# Reading a nanobody interface, mutation by mutation

Let's begin with a proline, the very last residue of our target, an AraC-family transcriptional regulator from Vibrio ishigakensis. In the starting model, a nanobody cradled that proline and reached across the neighboring helices.

Here is the target: MVSNLIKESLEIGFLDRVINFIESKLESEISLPMLSQYLGVSESTVKRKLASEKHTFSELVRDKRVSRGATLLRAGRTPITQIADACGYKTAAHFSAAFKSVYGCTPKTFRRERRQP

And the starting nanobody: QVQLQESGGGLVQPGGSLRLSCAASGSILLLNDVGWYRQPPGKQREWVATIADFGGIDYADSVKGRFAISRDNAKNTVYLQMNDLKPEDTAVYYCNAFRGGRSSWGQGTQVTVSS

The two are predicted to dock like this:
């Protein structure tokens, strides 16, 4: 009981730092070496700590980029191509595929129907 | 995956207020969306409000202007402030956490608005 609470507290700090880093870099190239340098630990240590909580760096980046996309879709009528760019995707097609993999529908449908998960 | 615990429900008179809480078992920074849903007596569950990353907030038309959703990242908790409550707001209120294509639901908290 107590050791689980202590473990959860420590992991919250690590994951929070990872998420904060990803959020600061969403529109640009983001890489594991950059995260490793930011945290001051090796890439293998980062991967191991993420895996112990059943995460990968690429999945966290995708989830955050798609979340930013969802908020931009809710906020107005910005064209999907511009939203994709603002979320760090090279094409609207890549953005739409990633978005659908998370939300279960295309960005167009999500905005038109005010879809909720 | 993430576990959710709702609290704050109860019996309140029309025009009154309640604040619901949804405590998550892990960092809510990992979540895409957190939402409140409700199931009125004898009816299907309906969406109430969503709070997502980067300030994404939306409300069902029936509650807009009366309800406010917010989050406290340090406490891993999402709140639903319910003001100017009406008898038609009577329902079991559920919290939903959405991440990576997966939803988790709480057990629900009863809100009853009656004189």
């Amino acid at each position: 009981m107590v050791s689980n609470l202590i473990k959860e507290s420590l992991e919250i700090g690590f994951l929070d730092r990872v998420i904060n880093f990803i959020e600061s870099k969403l529109e640009s190239e983001i890489s594991l070496p950059m995260l490793s340098q930011y945290l001051g630990v090796s890439e293998s240590t980062v991967k191991r700590k993420l895996a112990s909580e059943k995460h990968t760096f690429s999945e966290l980046v995708r989830d955050k980029r798609v979340s930013r996309g969802a908020t931009l879709l809710r906020a107005g009528r910005t064209p999907i191509t511009q939203i994709a760019d603002a979320c760090g995707y090279k094409t609207a097609a890549h953005f739409s595929a990633a978005f659908k993999s998370v939300y279960g529908c295309t960005p167009k449908t999500f905005r038109r129907e005010r879809r909720q998960p | 995956q993430v576990q959710l615990q709702e609290s704050g429900g109860g019996l309140v008179q029309p025009g009154g207020s309640l604040r619901l809480s949804c405590a998550a078992s892990g960092s809510i920074l990992l979540l895409n969306d957190v939402g409140w849903y409700r199931q009125p007596p004898g009816k299907q569950r309906e969406w109430v409000a969503t709070i997502a990353d980067f300030g994404g907030i939306d409300y069902a038309d029936s509650v807009k202007g009366r309800f406010a959703i917010s989050r406290d990242n340090a406490k891993n908790t999402v709140y639903l402030q319910m003001n100017d409550l009406k008898p038609e707001d009577t329902a079991v209120y559920y919290c939903n956490a959405f991440r990576g294509g997966r939803s988790s639901w709480g057990q629900g908290t009863q809100v009853t608005v009656s004189s």

Numbering runs sequentially along each chain, not by an antibody scheme. Every structure, and every verdict on whether binding rose, fell or held, was computed rather than measured. Each variant was built on, and compared with, the best design up to then, which I'll call the reference.

## F54M

The binder's F54, in CDR2, lay against the target's E23, L26, K64, S67, R68 and T71. With methionine there, predicted binding deteriorated sharply. No reliable pose emerged; in this background, a flexible chain may have been a poor substitute for a broad ring.

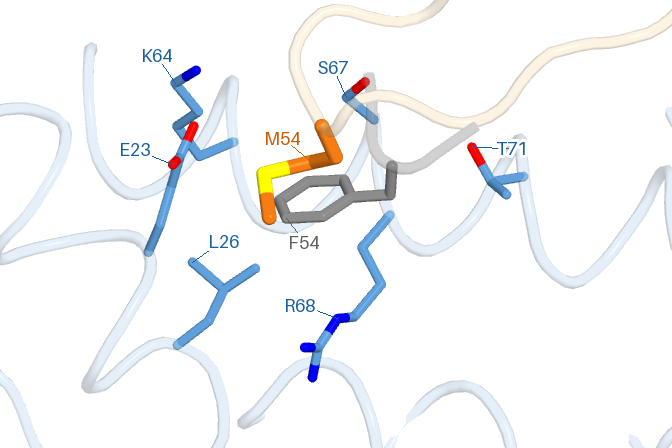
F54M near target E23, L26, K64, S67, R68 and T71, with the old side chain gray, the new one orange and target residues blue. The close-ups each come from a single predicted structure, whose polar contacts are dashed; some don't hold up in repeat predictions, and the text doesn't count them.

## D53S and F98Y

The binder's D53 formed a salt bridge with target K64, touched S67 and hydrogen-bonded through its backbone to T71, despite sitting near the like-charged E23. Its F98, in CDR3, rested on target V102, Y103 and P117. With both mutations in place, the model fell far short of the reference. It gave no dependable pose, and the pair alone couldn't apportion blame.

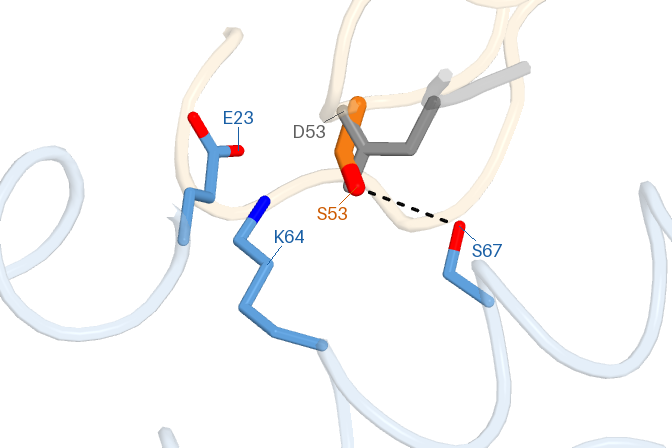
D53S beside target E23, K64 and S67.

## G56L and F98Y

Here F98Y came with a leucine at CDR2's G56, which only grazed target T71. The predicted association was much weaker. Again the pose was uncertain, leaving either mutation a suspect.

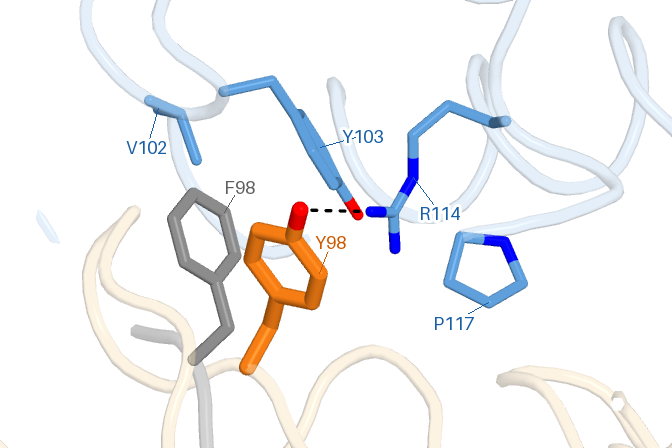
F98Y beside target V102, Y103, R114 and P117.

## D53W

Next, tryptophan replaced the aspartate paired with target K64. Given this mutation, the binder was expected to bind worse. W53 contacted target I19, E23, L26 and K64, but the pose shifted, and the binder's N32 lost its hydrogen bonds to target S67 and the D63 backbone. Extra bulk apparently didn't repay the lost polar contacts.

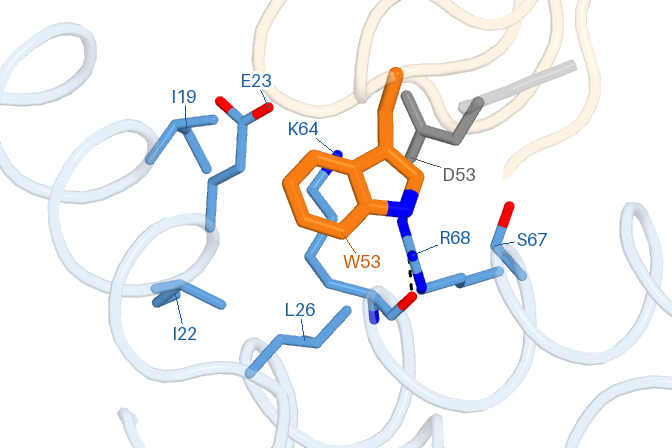
D53W among target I19, E23, L26, K64 and neighbors.

## F98Y

On its own, this mutation added one hydroxyl to the ring facing target V102, Y103 and P117. It badly undermined the modelled interaction, leaving no trustworthy pose. Perhaps the spot had no room for a hydroxyl; either way, F98Y could have sufficed to sink both earlier pairs.

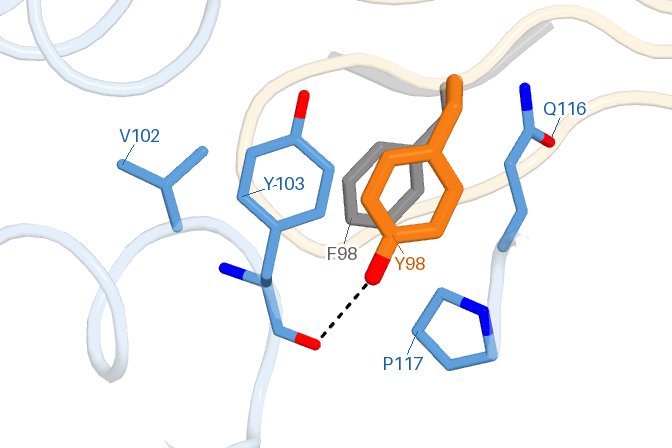
F98Y with target V102, Y103, Q116 and P117.

## F98W

Then tryptophan took over that same contact with V102, Y103 and P117. So here's the deal: predicted binding was far worse, with no convincing pose. Both larger rings had failed, suggesting a snug fit around phenylalanine.

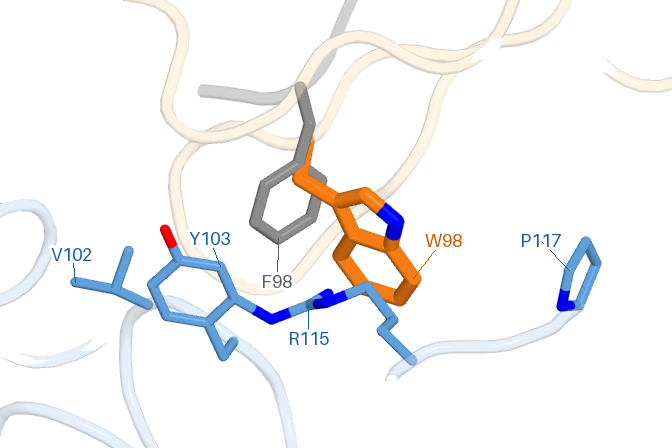
F98W beside target V102, Y103, R115 and P117.

## G55E and G56D

Two CDR2 glycines, each just brushing target T71, became acidic. Computed binding dropped steeply, and no pose could be trusted. The loop may have needed glycine's backbone freedom, or suffered from the added charge; the two mutations weren't separated.

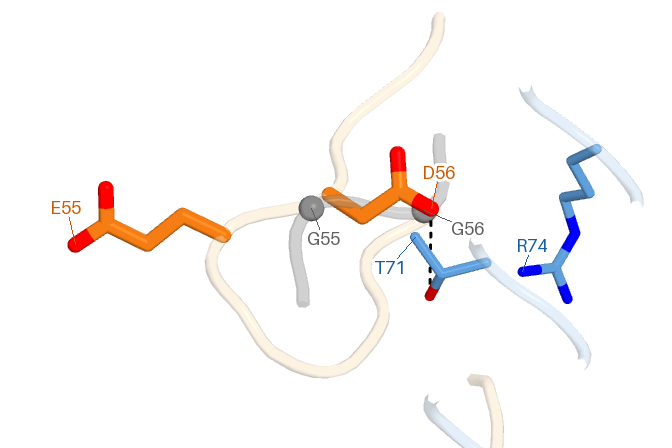
G55E and G56D near target T71 and R74.

## R99N

The binder's R99, in CDR3, hydrogen-bonded to target H55. With asparagine there, the model substantially underperformed the reference. N99 scarcely reached H55 or D63, N32 lost both hydrogen bonds, and the binder's D33 stopped packing against target Y103. The cost may have come from this wider loosening.

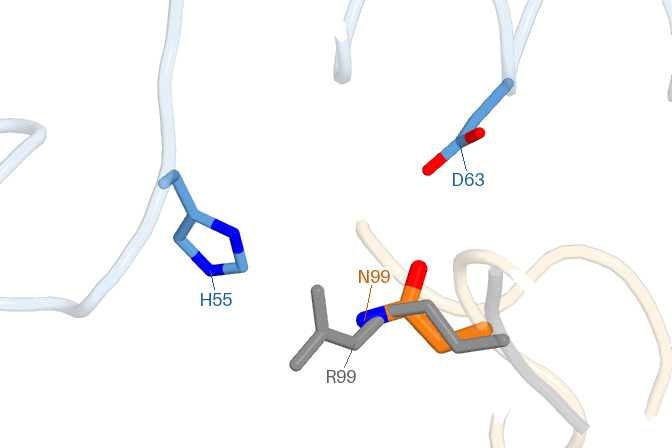
R99N near target H55 and D63.

## S103N

The binder's S103, also in CDR3, had no persistent target contact. In the asparagine variant, predicted binding was about as strong as before. N103 skimmed target P117, while hydrogen bonds from binder Y37 to P117 and binder G101 to V102 disappeared, suggesting neither was essential.

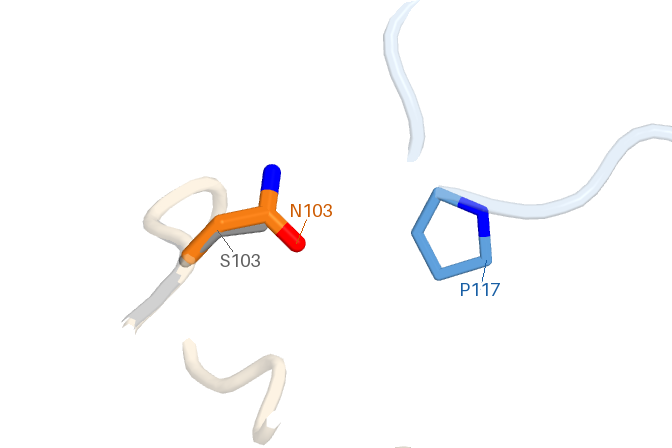
S103N near target P117.

## F54T and G56H

This variant shrank F54, which spanned the target patch around L26 and R68, and enlarged G56, beside T71. The forecast was much poorer binding. With no credible pose, lost packing and a crowded loop both remained possible causes.

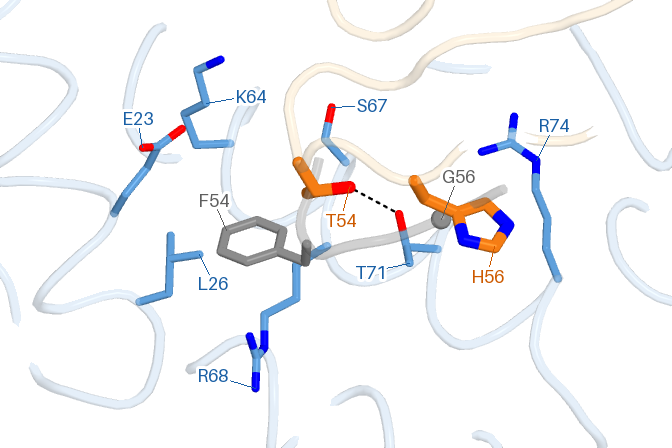
F54T and G56H near target E23, L26, R68, T71 and neighbors.

## S27K

The binder's S27, in CDR1, hydrogen-bonded to target D16. Lysine there undermined the predicted interaction. K27 did form a salt bridge with D16, and a few contacts appeared elsewhere, but N32 lost both hydrogen bonds and binder L29 lost its backbone bond to target K64. An attractive charge pair seems to have cost the loop its seating.

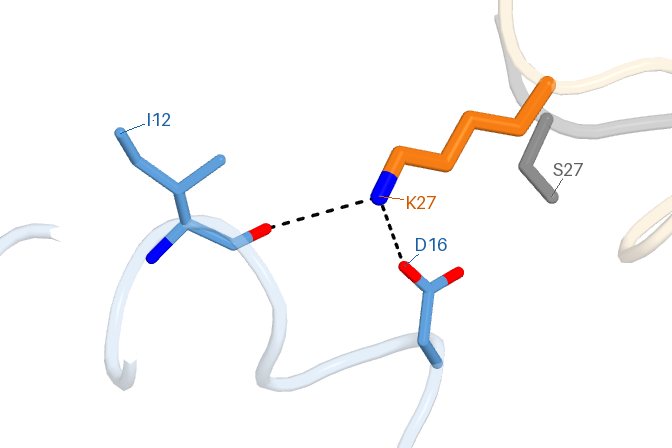
S27K beside target I12 and D16.

## Y59R

The binder's Y59, in CDR2, hydrogen-bonded to target R114 through its backbone. The story with arginine? Predicted binding stayed about the same. The bond survived, presumably because it needed no particular side chain, and the reference stood.

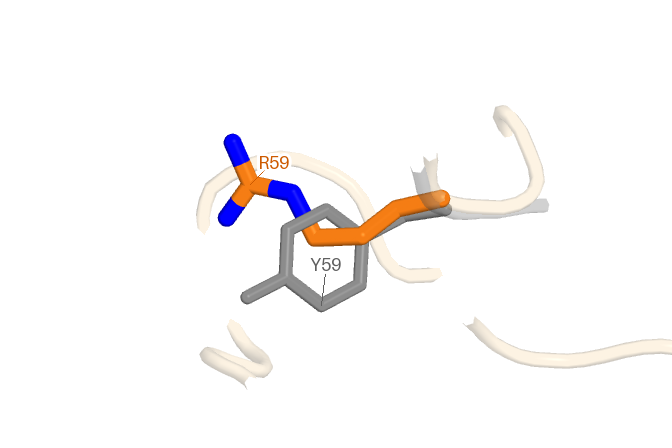
Y59R, with no target residue close enough to be drawn.

## L30I

In CDR1, L30 leaned on target I19. With isoleucine, computed binding improved. I30 reached target L15 and L60 as well as I19, so the different branching probably suited this hydrophobic patch. This became the reference.

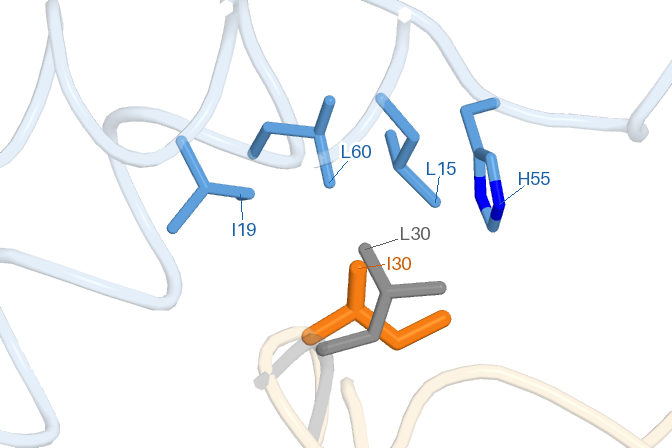
L30I among target L15, I19, H55 and L60.

## D33E

D33, in CDR1, made a salt bridge with target R74, hydrogen-bonded to Y103, and packed against Y103 and P117. Lengthened to glutamate, it gave a model that outbound the reference. Those contacts all persisted; binder W47 gained a hydrogen bond to target Q116, Y37 lost its bond to P117, and the binder's K64 no longer sat near the like-charged target R114. The extra reach may have eased the fit. D33E was carried forward alongside L30I.

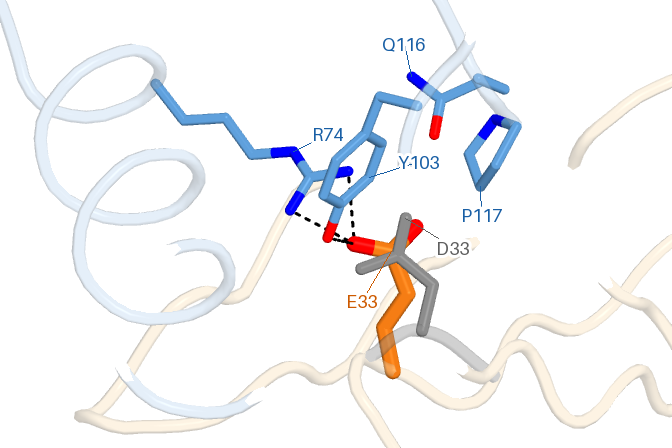
D33E beside target R74, Y103, Q116 and P117.

## D53S and F54M

By now, D53 both bridged to target K64 and hydrogen-bonded to S67, while F54 covered E23, L26, S67 and R68. In the double variant, the predicted association was weaker. This time a pose held: M54 kept those four contacts, and S53 hydrogen-bonded to K64 and S67. The missing salt bridge was a plausible cause, though not an isolated one.

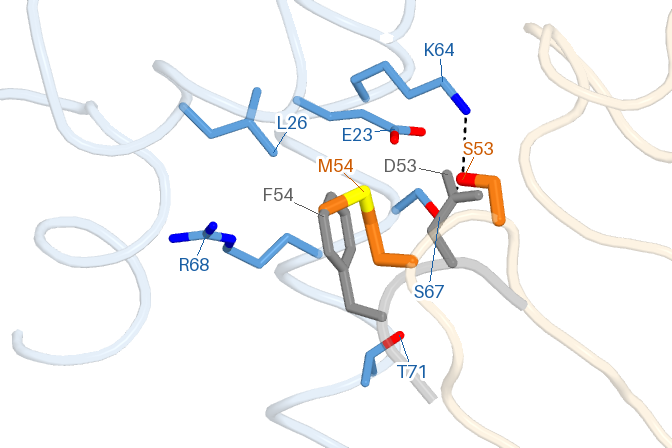
D53S and F54M near target E23, L26, K64, S67, R68 and T71.

## D58I

The binder's D58, in CDR2, formed a salt bridge with target R114. Given isoleucine, the binder was expected to bind much as before. I58 settled against target R74 and G101 regained its backbone bond to V102, perhaps offsetting the loss of the R114 links from binder positions 58, 59 and 61. The mutation wasn't retained.

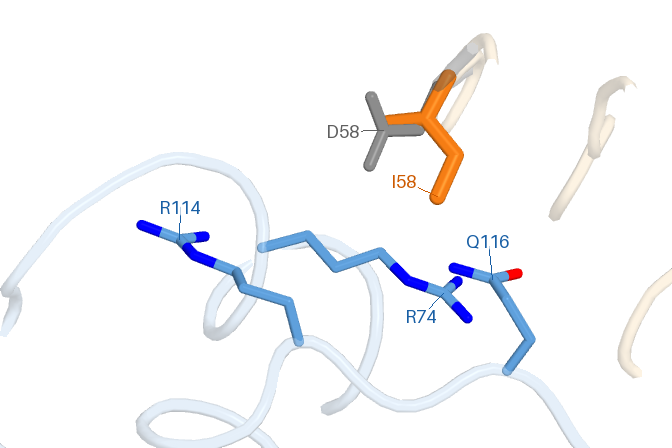
D58I near target R74, R114 and Q116.

## I30W and R99H

I30 sat on target L15 and I19, while R99 bonded to H55 and now formed a salt bridge with D63. Together, the mutations reinforced the modelled interaction. W30 covered L15, I19 and H55; H99 made no lasting contact; and N32 traded its S67 hydrogen bond for packing. The large ring may have taken over at H55, but neither mutation was tested alone. Both entered the reference.

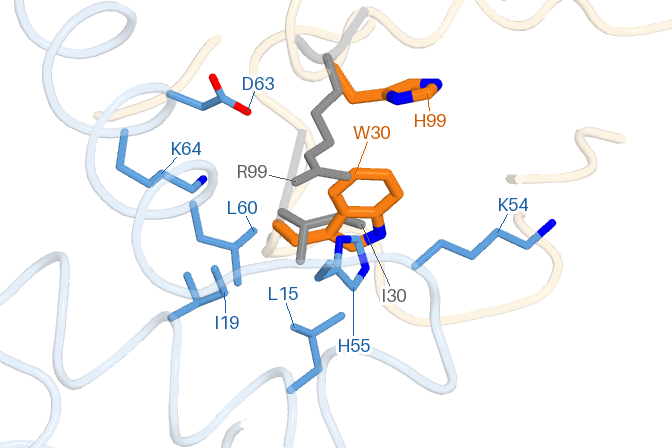
I30W and R99H near target L15, I19, H55, D63 and neighbors.

## D53S

Here serine alone replaced the aspartate that engaged target K64, S67 and T71. The upshot was far weaker predicted binding. S53 kept hydrogen bonds to K64 and, through its backbone, T71, but lost the salt bridge and the S67 contacts. That pointed to the carboxylate's value, although the contacts didn't explain why the earlier pairing with F54M had cost less.

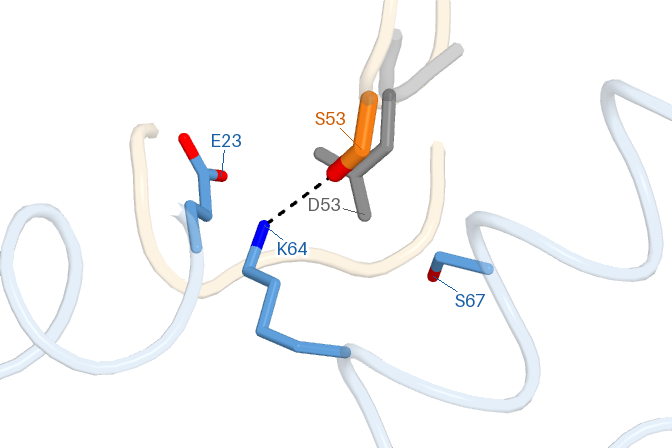
D53S with target E23, K64 and S67.

## What this target wants

The best design carried L30W, D33E and R99H. It had a confidently modelled interface and was predicted to bind far better than the starting nanobody.

Its sequence: QVQLQESGGGLVQPGGSLRLSCAASGSILWLNEVGWYRQPPGKQREWVATIADFGGIDYADSVKGRFAISRDNAKNTVYLQMNDLKPEDTAVYYCNAFHGGRSSWGQGTQVTVSS

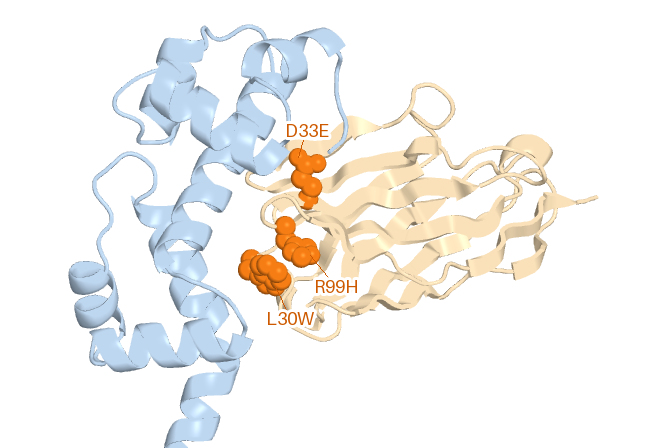
The final complex, with the target pale blue, the binder pale orange and side chains that differ from the start as orange spheres.

So what did the predictions favor? Two acidic anchors: glutamate at binder position 33 for target R74 and Y103, and aspartate at 53 for target K64 and S67. They favored phenylalanine at 54, against target E23, L26 and R68, and at 98, against V102, Y103 and that terminal P117. Position 30 wanted a hydrophobic side chain over target L15 and I19: isoleucine beat leucine, and tryptophan did better still when accompanied by H99.

Binder positions 58, 59 and 103 tolerated the substitutions tried. The predictions argued against larger rings at 98, removing the charge at 53, asparagine at 99 and lysine at 27. Replacing the glycines at 55 and 56 also looked risky, though neither was tested alone. Finally, they favored keeping N32 seated against target D63 and S67, since several weaker variants gained a contact elsewhere while losing both of its hydrogen bonds.